The starting design is an antibody Fv, with a heavy chain (HC) and a light chain (LC), that sits against a mostly helical face of a bacterial ABM domain-containing protein. All structures here, and every gain, loss or neutral effect, are computed estimates rather than measurements.

Target: MVIEIATIYVKEEAEVEFVTDFAKGLEVLNRQPGCQGLRWGKRVEPELAYVLEVEWTNIEDHFNFRGTEDYVTFGGFFRQYLSQPPEVVHFEPDN

Starting design: VH: EVKLEESGGGLVQPGGSMKLSCAASGFIFSAYAMDWVRQSPEKGLEWVAEITDELEGYAIHYAESVKGRFTVSRDDSKSSVYLQMNSLRAEDTGIYYCSGAVFRYWGQGTLVTVSA VL: QVVLTQSPGIMSASPGEKVTITCSASSSVSPMYWFQQKPGTSPKLWIYSTSNLASGVPARFRGSGSGTSYSLTISRMEAEDAATYYCQQLSSFPFTFGGGTKLEIK

Here is the predicted structure of the unmutated complex.
Amino acid sequence: MVIEIATIYVKEEAEVEFVTDFAKGLEVLNRQPGCQGLRWGKRVEPELAYVLEVEWTNIEDHFNFRGTEDYVTFGGFFRQYLSQPPEVVHFEPDN
Amino acid sequence: EVKLEESGGGLVQPGGSMKLSCAASGFIFSAYAMDWVRQSPEKGLEWVAEITDELEGYAIHYAESVKGRFTVSRDDSKSSVYLQMNSLRAEDTGIYYCSGAVFRYWGQGTLVTVSA
Amino acid sequence: QVVLTQSPGIMSASPGEKVTITCSASSSVSPMYWFQQKPGTSPKLWIYSTSNLASGVPARFRGSGSGTSYSLTISRMEAEDAATYYCQQLSSFPFTFGGGTKLEIK
Repeated sequence: MVIEIATIYVKEEAEVEFVTDFAKGLEVLNRQPGCQGLRWGKRVEPELAYVLEVEWTNIEDHFNFRGTEDYVTFGGFFRQYLSQPPEVVHFEPDN
Repeated sequence: EVKLEESGGGLVQPGGSMKLSCAASGFIFSAYAMDWVRQSPEKGLEWVAEITDELEGYAIHYAESVKGRFTVSRDDSKSSVYLQMNSLRAEDTGIYYCSGAVFRYWGQGTLVTVSA
Repeated sequence: QVVLTQSPGIMSASPGEKVTITCSASSSVSPMYWFQQKPGTSPKLWIYSTSNLASGVPARFRGSGSGTSYSLTISRMEAEDAATYYCQQLSSFPFTFGGGTKLEIK
């Protein structure tokens, strides 16, 4: 099991649209093979950002998703609202 | 129709430099990670480098054998990915493929020969 | 890094014969990818995520396995199946390939 953490930087003027459209995009992500669950929310610290946490059965499930048409569809819901590229990391939980 | 076309290969002396290009069409290039894979009779298929798309942060990874010598880059406005190869060695000889969308798309390859 | 060892390195099979190619990993990986390559052409994704056939791949092909042991099986060999097959792991960088299995038609 692997946890994906994505920090998503959003344009200040687009936050409302981002929240609405990103939620729709997450429906695509949630149905992907190996996606065991996800949660997301606004980062508490300064500078407008959202954090997405995805539980993957294996890291390859995330890599495989990146090669699909659904990945393009997913990104299409919110890509225009980004202020900079997201930061994405994966870790294996110790517990 | 998806098409990837590598160019820039040829003969180069050890210690030399070369830049490979890969031009893409027939898919949304900016949406996918791009990889370089090389092939030689002695080592078979060897993954070289990856540069991800914007949603994955344009992250870059290299095989240990090329770290510090090779630089991967992309230009989404030209639907192109590049491989700058410096300090070339004989063991870098091979056919270099660009590949996209998690190894779903492949170009025809370009031959790189590193020989004195 | 993860080392993938394919077996056999070379084999021949008659038309209609069952063929099994194996890929052994130095540590646990999941899932496994397989590529077909014919002389003078680039590799083609053949099986992804261990058992899913890529578009256009004949139903006689099957992928299976888990952990450190994976296989590609052809239920009935056909002349067009003669090629070199490579396994690949995507569990960790660097994404390593197996050494290949050259499958020839008798």

Numbering is sequential along each chain, and residues without an HC or LC label belong to the target. The LC meets Glu60, Phe63 and Asn64. In the middle, HC Val102 lies against Phe63, Arg66 and Gly67, while HC Glu50 pairs with Arg66. The second HC loop reaches across Tyr71 to Arg79 and Pro85. Each variant is built on and compared with the template, the best design so far.

The first variant has threonine in place of HC Ile28 and glycine in place of LC Ser30, and it ranks better. HC position 28 only grazes Val72 either way, and LC position 30 keeps its backbone hydrogen bond to Glu60. Nearby, LC Pro31 gains Asn58, HC Tyr32 gains Thr68, and HC Glu56 forms a salt bridge with Arg66. The loops may be settling closer, though neither replacement can be credited alone. This becomes the template.

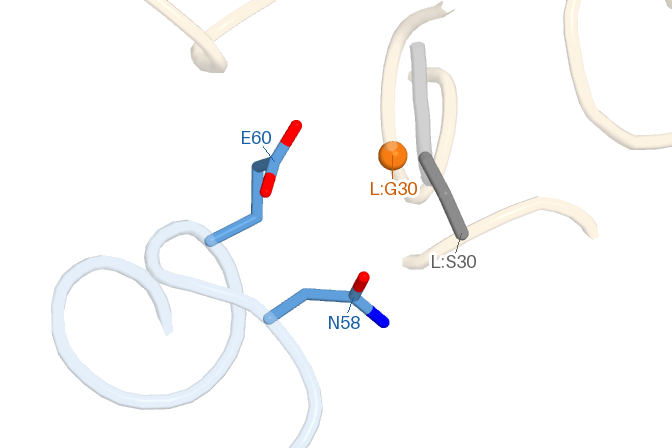
Glycine in place of LC Ser30 near Asn58 and Glu60, with the old side chain gray, the new one orange and target residues blue. Here and below, any dashes link polar atoms that lie close in one sampled model; some don't hold up in repeat predictions, and the text doesn't count them.

Phenylalanine in place of HC Asp53, with glutamine in place of HC Val102, is strongly disfavored by the calculation. No reliable pose emerges, so the new contacts are unknown. Losing the aspartate's hydrogen bond to Tyr71 could be responsible, as could putting a polar amide beside Phe63.

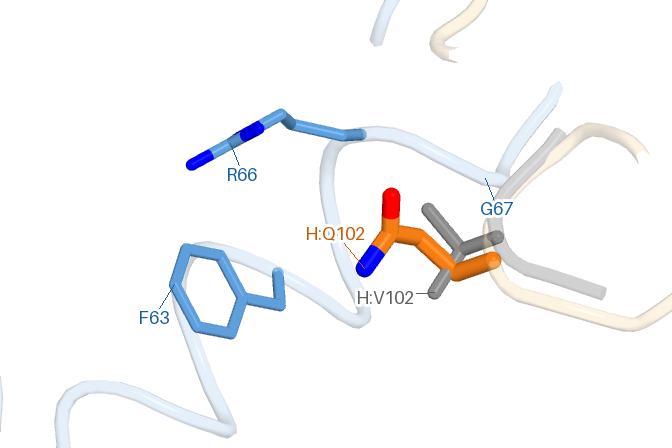
Glutamine in place of HC Val102, with Phe63, Arg66 and Gly67.

Glycines in place of HC Glu54 and HC Arg104 are predicted to destabilize the complex greatly. The first gives up a salt bridge to Arg79, and the second gives up hydrogen bonds to Asn64 and the Gly67 backbone. New LC contacts with Asn64 apparently cannot compensate. Glycine may also leave both loops too flexible.

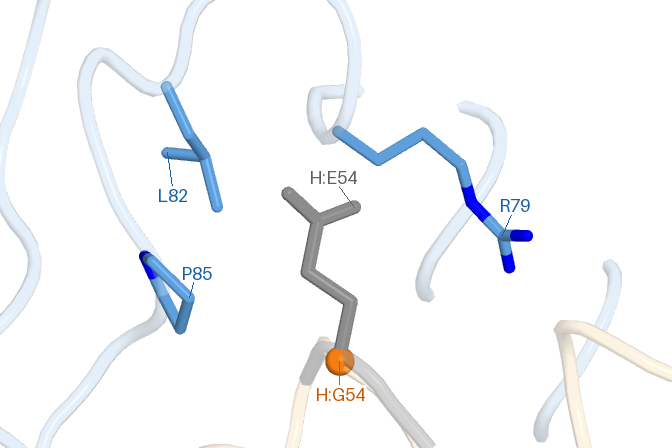
Glycine in place of HC Glu54, with Arg79, Leu82 and Pro85.

Tyrosine in place of LC Phe95 is expected to hurt. Both rings rest against Phe63, so the contacts do not explain the loss. The added hydroxyl may lack a partner in this nonpolar spot.

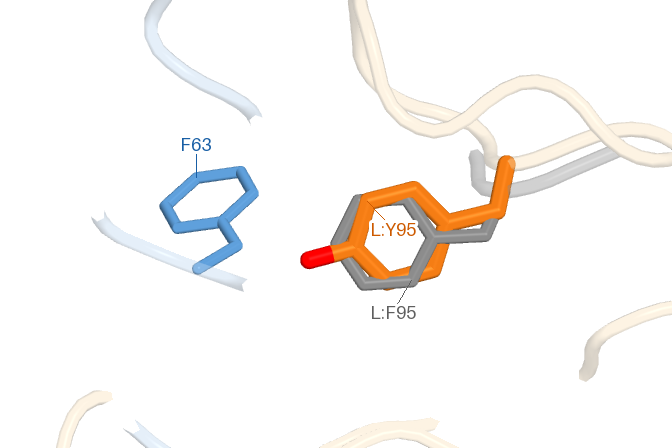
Tyrosine in place of LC Phe95, beside Phe63.

With methionine in place of HC Val102, the design ranks far better. The neighbors are still Phe63, Arg66 and Gly67, but a longer, flexible, nonpolar side chain plausibly fills the space between them more fully. Methionine joins the template.

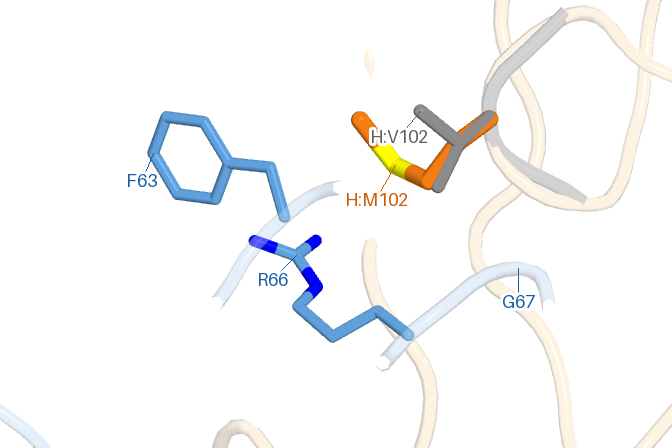
Methionine in place of HC Val102, with Phe63, Arg66 and Gly67.

Isoleucine in place of HC Ala33 and arginine in place of LC Ser49 together are predicted to diminish binding sharply. The isoleucine newly touches Arg66, and the arginine lies along Asn64 and pairs with Asp61. However, HC Tyr32 loses Arg66, Gly67 and its hydrogen bond to the Thr68 backbone. The added bulk seems to disturb an existing fit.

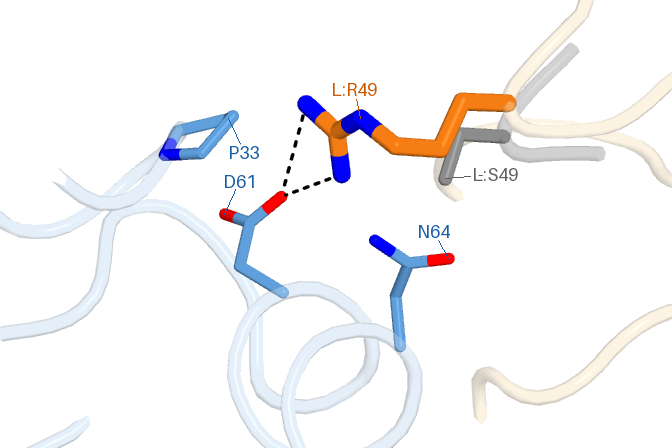
Arginine in place of LC Ser49, with Pro33, Asp61 and Asn64.

Phenylalanine in place of HC Tyr32, combined with arginine in place of HC Gly57, ranks far worse. The phenylalanine keeps the ring's packing but cannot hydrogen-bond to Thr68. The arginine bonds to the backbone of Pro85 and Pro86, while HC Glu56 loses a hydrogen bond to Tyr71 and HC Tyr58 leaves Pro85. A rearranged second HC loop may be part of the cost.

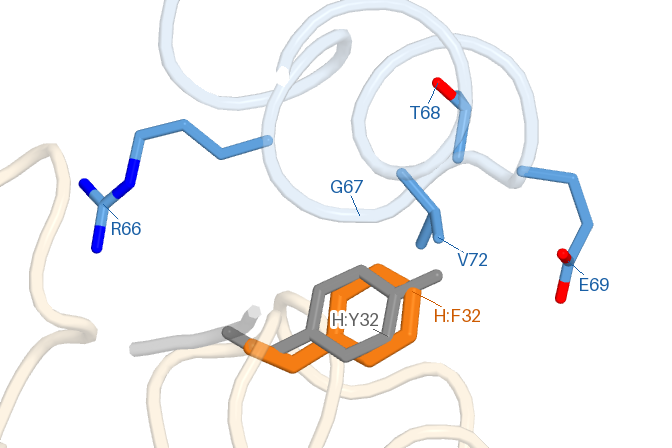
Phenylalanine in place of HC Tyr32, with Arg66, Gly67, Thr68, Glu69 and Val72.

Glutamine in place of HC Arg104 leaves the ranking about the same, and the template stands. It keeps the hydrogen bond to the Gly67 backbone and drops the one to Asn64, which LC Ser49 now supplies. A positive charge therefore looks dispensable here.

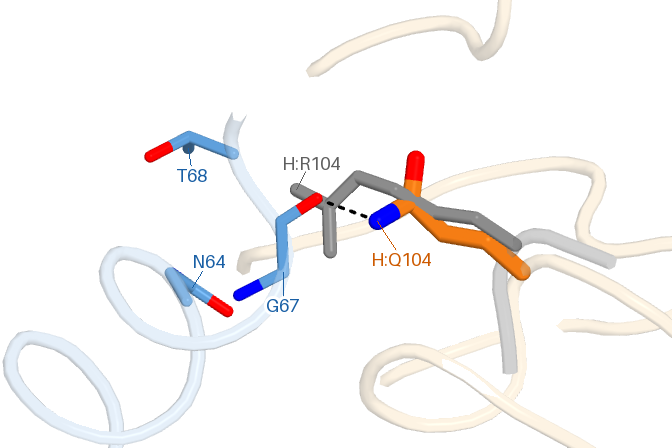
Glutamine in place of HC Arg104, with Asn64, Gly67 and Thr68.

Phenylalanine in place of LC Tyr48 makes no real difference to the prediction and is not kept. This framework position only brushes Asn64 with either ring, so the hydroxyl probably contributes little.

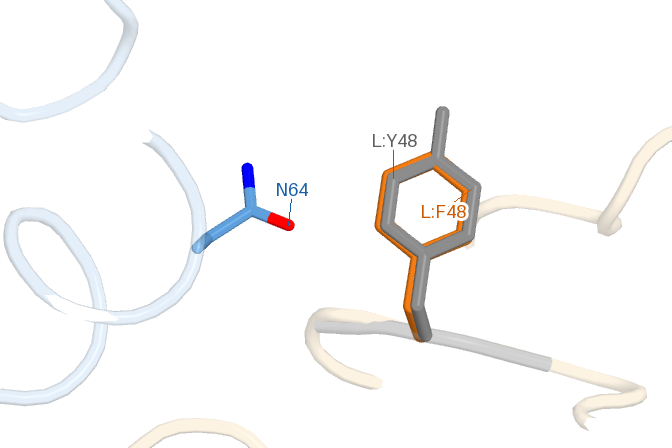
Phenylalanine in place of LC Tyr48, near Asn64.

Proline in place of HC Gly57 is expected to hurt badly. It packs against Pro85 and Pro86, which glycine hardly reaches, but HC Glu54 and HC Tyr58 lose Pro85, and HC Leu55 loses Tyr71. Since the arginine variant also disturbs its neighbors, this loop may need glycine's small size or backbone freedom.

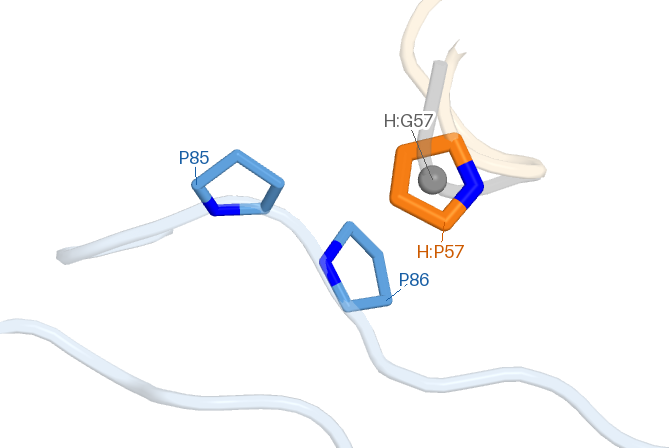
Proline in place of HC Gly57, beside Pro85 and Pro86.

A variant with valine in place of HC Tyr58 and tyrosine in place of HC Ala101 is heavily disfavored by the calculation. Its pose is too uncertain to interpret. It removes a ring that rests on Pro85 and adds one where alanine sits close against Gly67, so lost packing and crowding are both possible causes.

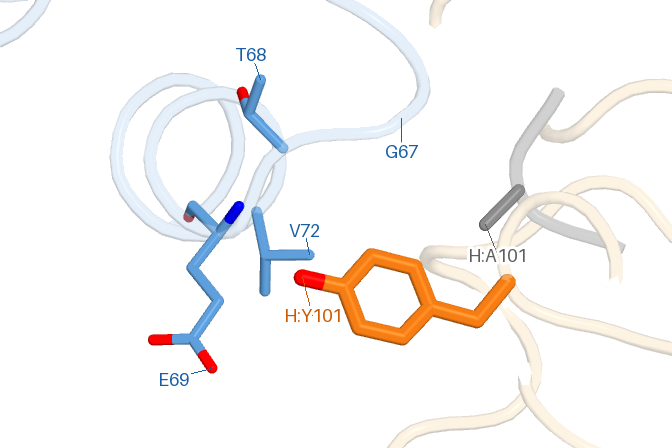
Tyrosine in place of HC Ala101, with Gly67, Thr68, Glu69 and Val72.

Isoleucine in place of LC Leu90 and arginine in place of LC Ser91 are predicted to boost binding. The isoleucine packs against Glu60, which leucine only skims. The arginine trades serine's hydrogen bonds to Glu60 for packing and a salt bridge. Closer fit and matching charge could both help, and the pair is carried into the template.

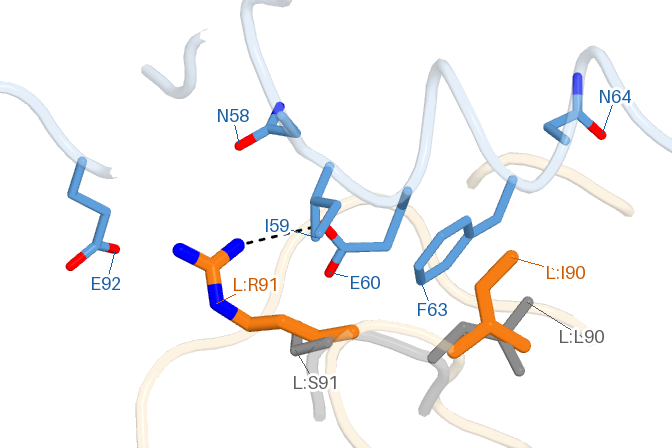
Arginine in place of LC Ser91 and isoleucine in place of LC Leu90, with Asn58, Ile59, Glu60, Phe63, Asn64 and Glu92.

Tryptophan in place of HC Glu54, alongside aspartate in place of HC Leu55, ranks worse. The tryptophan spreads over Arg79, Leu82 and Gln84 to Pro86, and the aspartate takes over the salt bridge to Arg79. Leucine's packing on Tyr71 and Phe78 disappears, and HC Tyr58 leaves Pro85. Moving the charge may cost more nonpolar contact than the tryptophan repays.

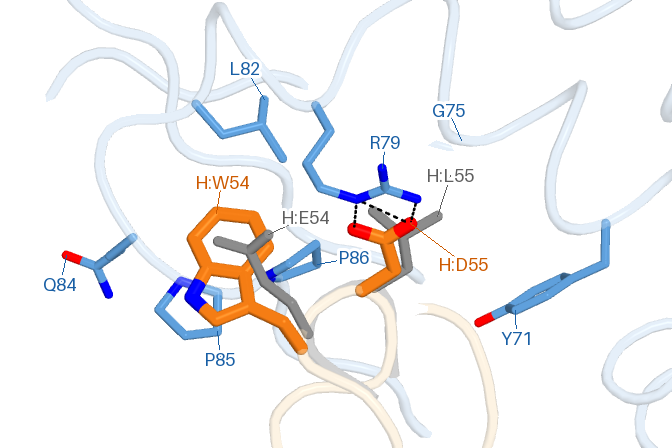
Aspartate in place of HC Leu55 and tryptophan in place of HC Glu54, with Tyr71, Gly75, Arg79, Leu82, Gln84, Pro85 and Pro86.

Isoleucine in place of HC Met102 is predicted to destabilize the complex severely. It touches the same Phe63, Arg66 and Gly67, so the contacts alone give no reason. Like valine, isoleucine branches next to the backbone, which suggests that the site prefers methionine's slender shape and reach.

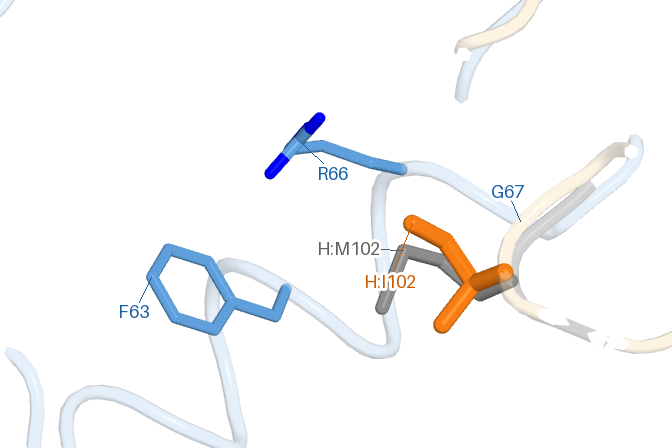
Isoleucine in place of HC Met102, with Phe63, Arg66 and Gly67.

Glutamate in place of HC Ser30 and tryptophan in place of HC Ala31 come out about level with the template, which stays. The glutamate's backbone hydrogen-bonds to Arg79, and the tryptophan extends alanine's contact with Val72 to Gly75, Gly76 and Arg79. HC Glu54 loses Leu82. This edge seems to accept bulk without rewarding it.

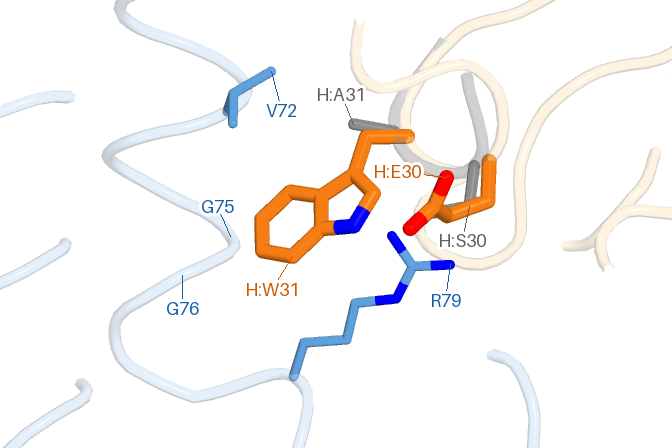
Tryptophan in place of HC Ala31 and glutamate in place of HC Ser30, with Val72, Gly75, Gly76 and Arg79.

Leucine in place of HC Tyr32, with arginine in place of LC Pro31, is computed to be roughly neutral and is not adopted. The leucine retains only Val72, losing the packing on Arg66 to Thr68 and the hydrogen bond. The arginine gives up Asn58 but adds a backbone hydrogen bond to Glu60 and a salt bridge to Asp61. A loss and a gain may cancel, or both may be small.

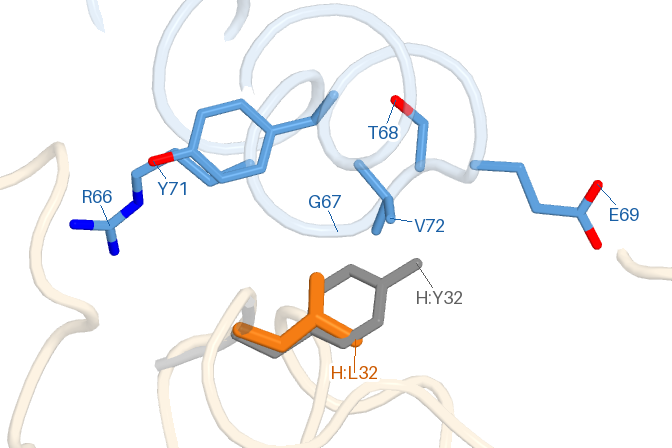
Leucine in place of HC Tyr32, with Arg66, Gly67, Thr68, Glu69, Tyr71 and Val72.

The best design overall carries HC Thr28 and HC Met102, with LC Gly30, LC Ile90 and LC Arg91. It ranks far better than the start, and its interface is predicted with confidence.

Final design: VH: EVKLEESGGGLVQPGGSMKLSCAASGFTFSAYAMDWVRQSPEKGLEWVAEITDELEGYAIHYAESVKGRFTVSRDDSKSSVYLQMNSLRAEDTGIYYCSGAMFRYWGQGTLVTVSA VL: QVVLTQSPGIMSASPGEKVTITCSASSSVGPMYWFQQKPGTSPKLWIYSTSNLASGVPARFRGSGSGTSYSLTISRMEAEDAATYYCQQIRSFPFTFGGGTKLEIK

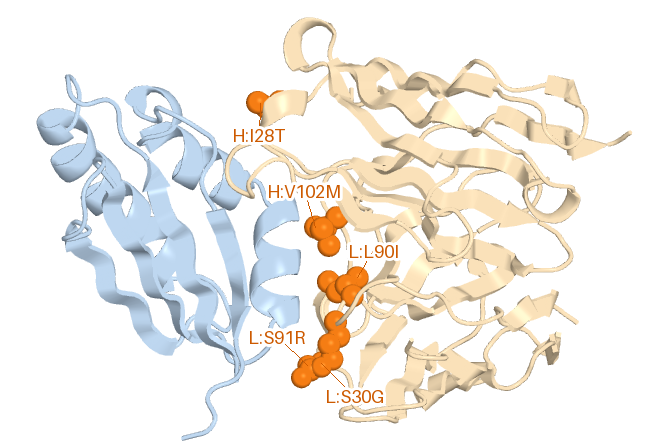
The whole final complex, with the target pale blue, the binder pale orange and side chains that differ from the start as orange spheres.

Against this target, the predictions favor a nonpolar center around Phe63. The clearest preference is for flexible, unbranched methionine at HC position 102, with phenylalanine rather than tyrosine at LC position 95. At the acidic Glu60 end, they favor LC Ile90 and positively charged LC Arg91 as a pair. The best design also keeps HC Glu50 and HC Glu54 opposite Arg66 and Arg79, HC Asp53 bonded to Tyr71, and nonpolar packing from HC Tyr32, HC Leu55 and HC Tyr58, though none of these is tested alone. HC position 104 accepts either of the two hydrogen-bond donors tried, arginine or glutamine.

The calculations argue against branched side chains at HC position 102, against replacing HC Gly57 and, less certainly, against bulk at HC positions 33 and 101. Above all, they discourage new contacts that displace ones the neighboring residues already make.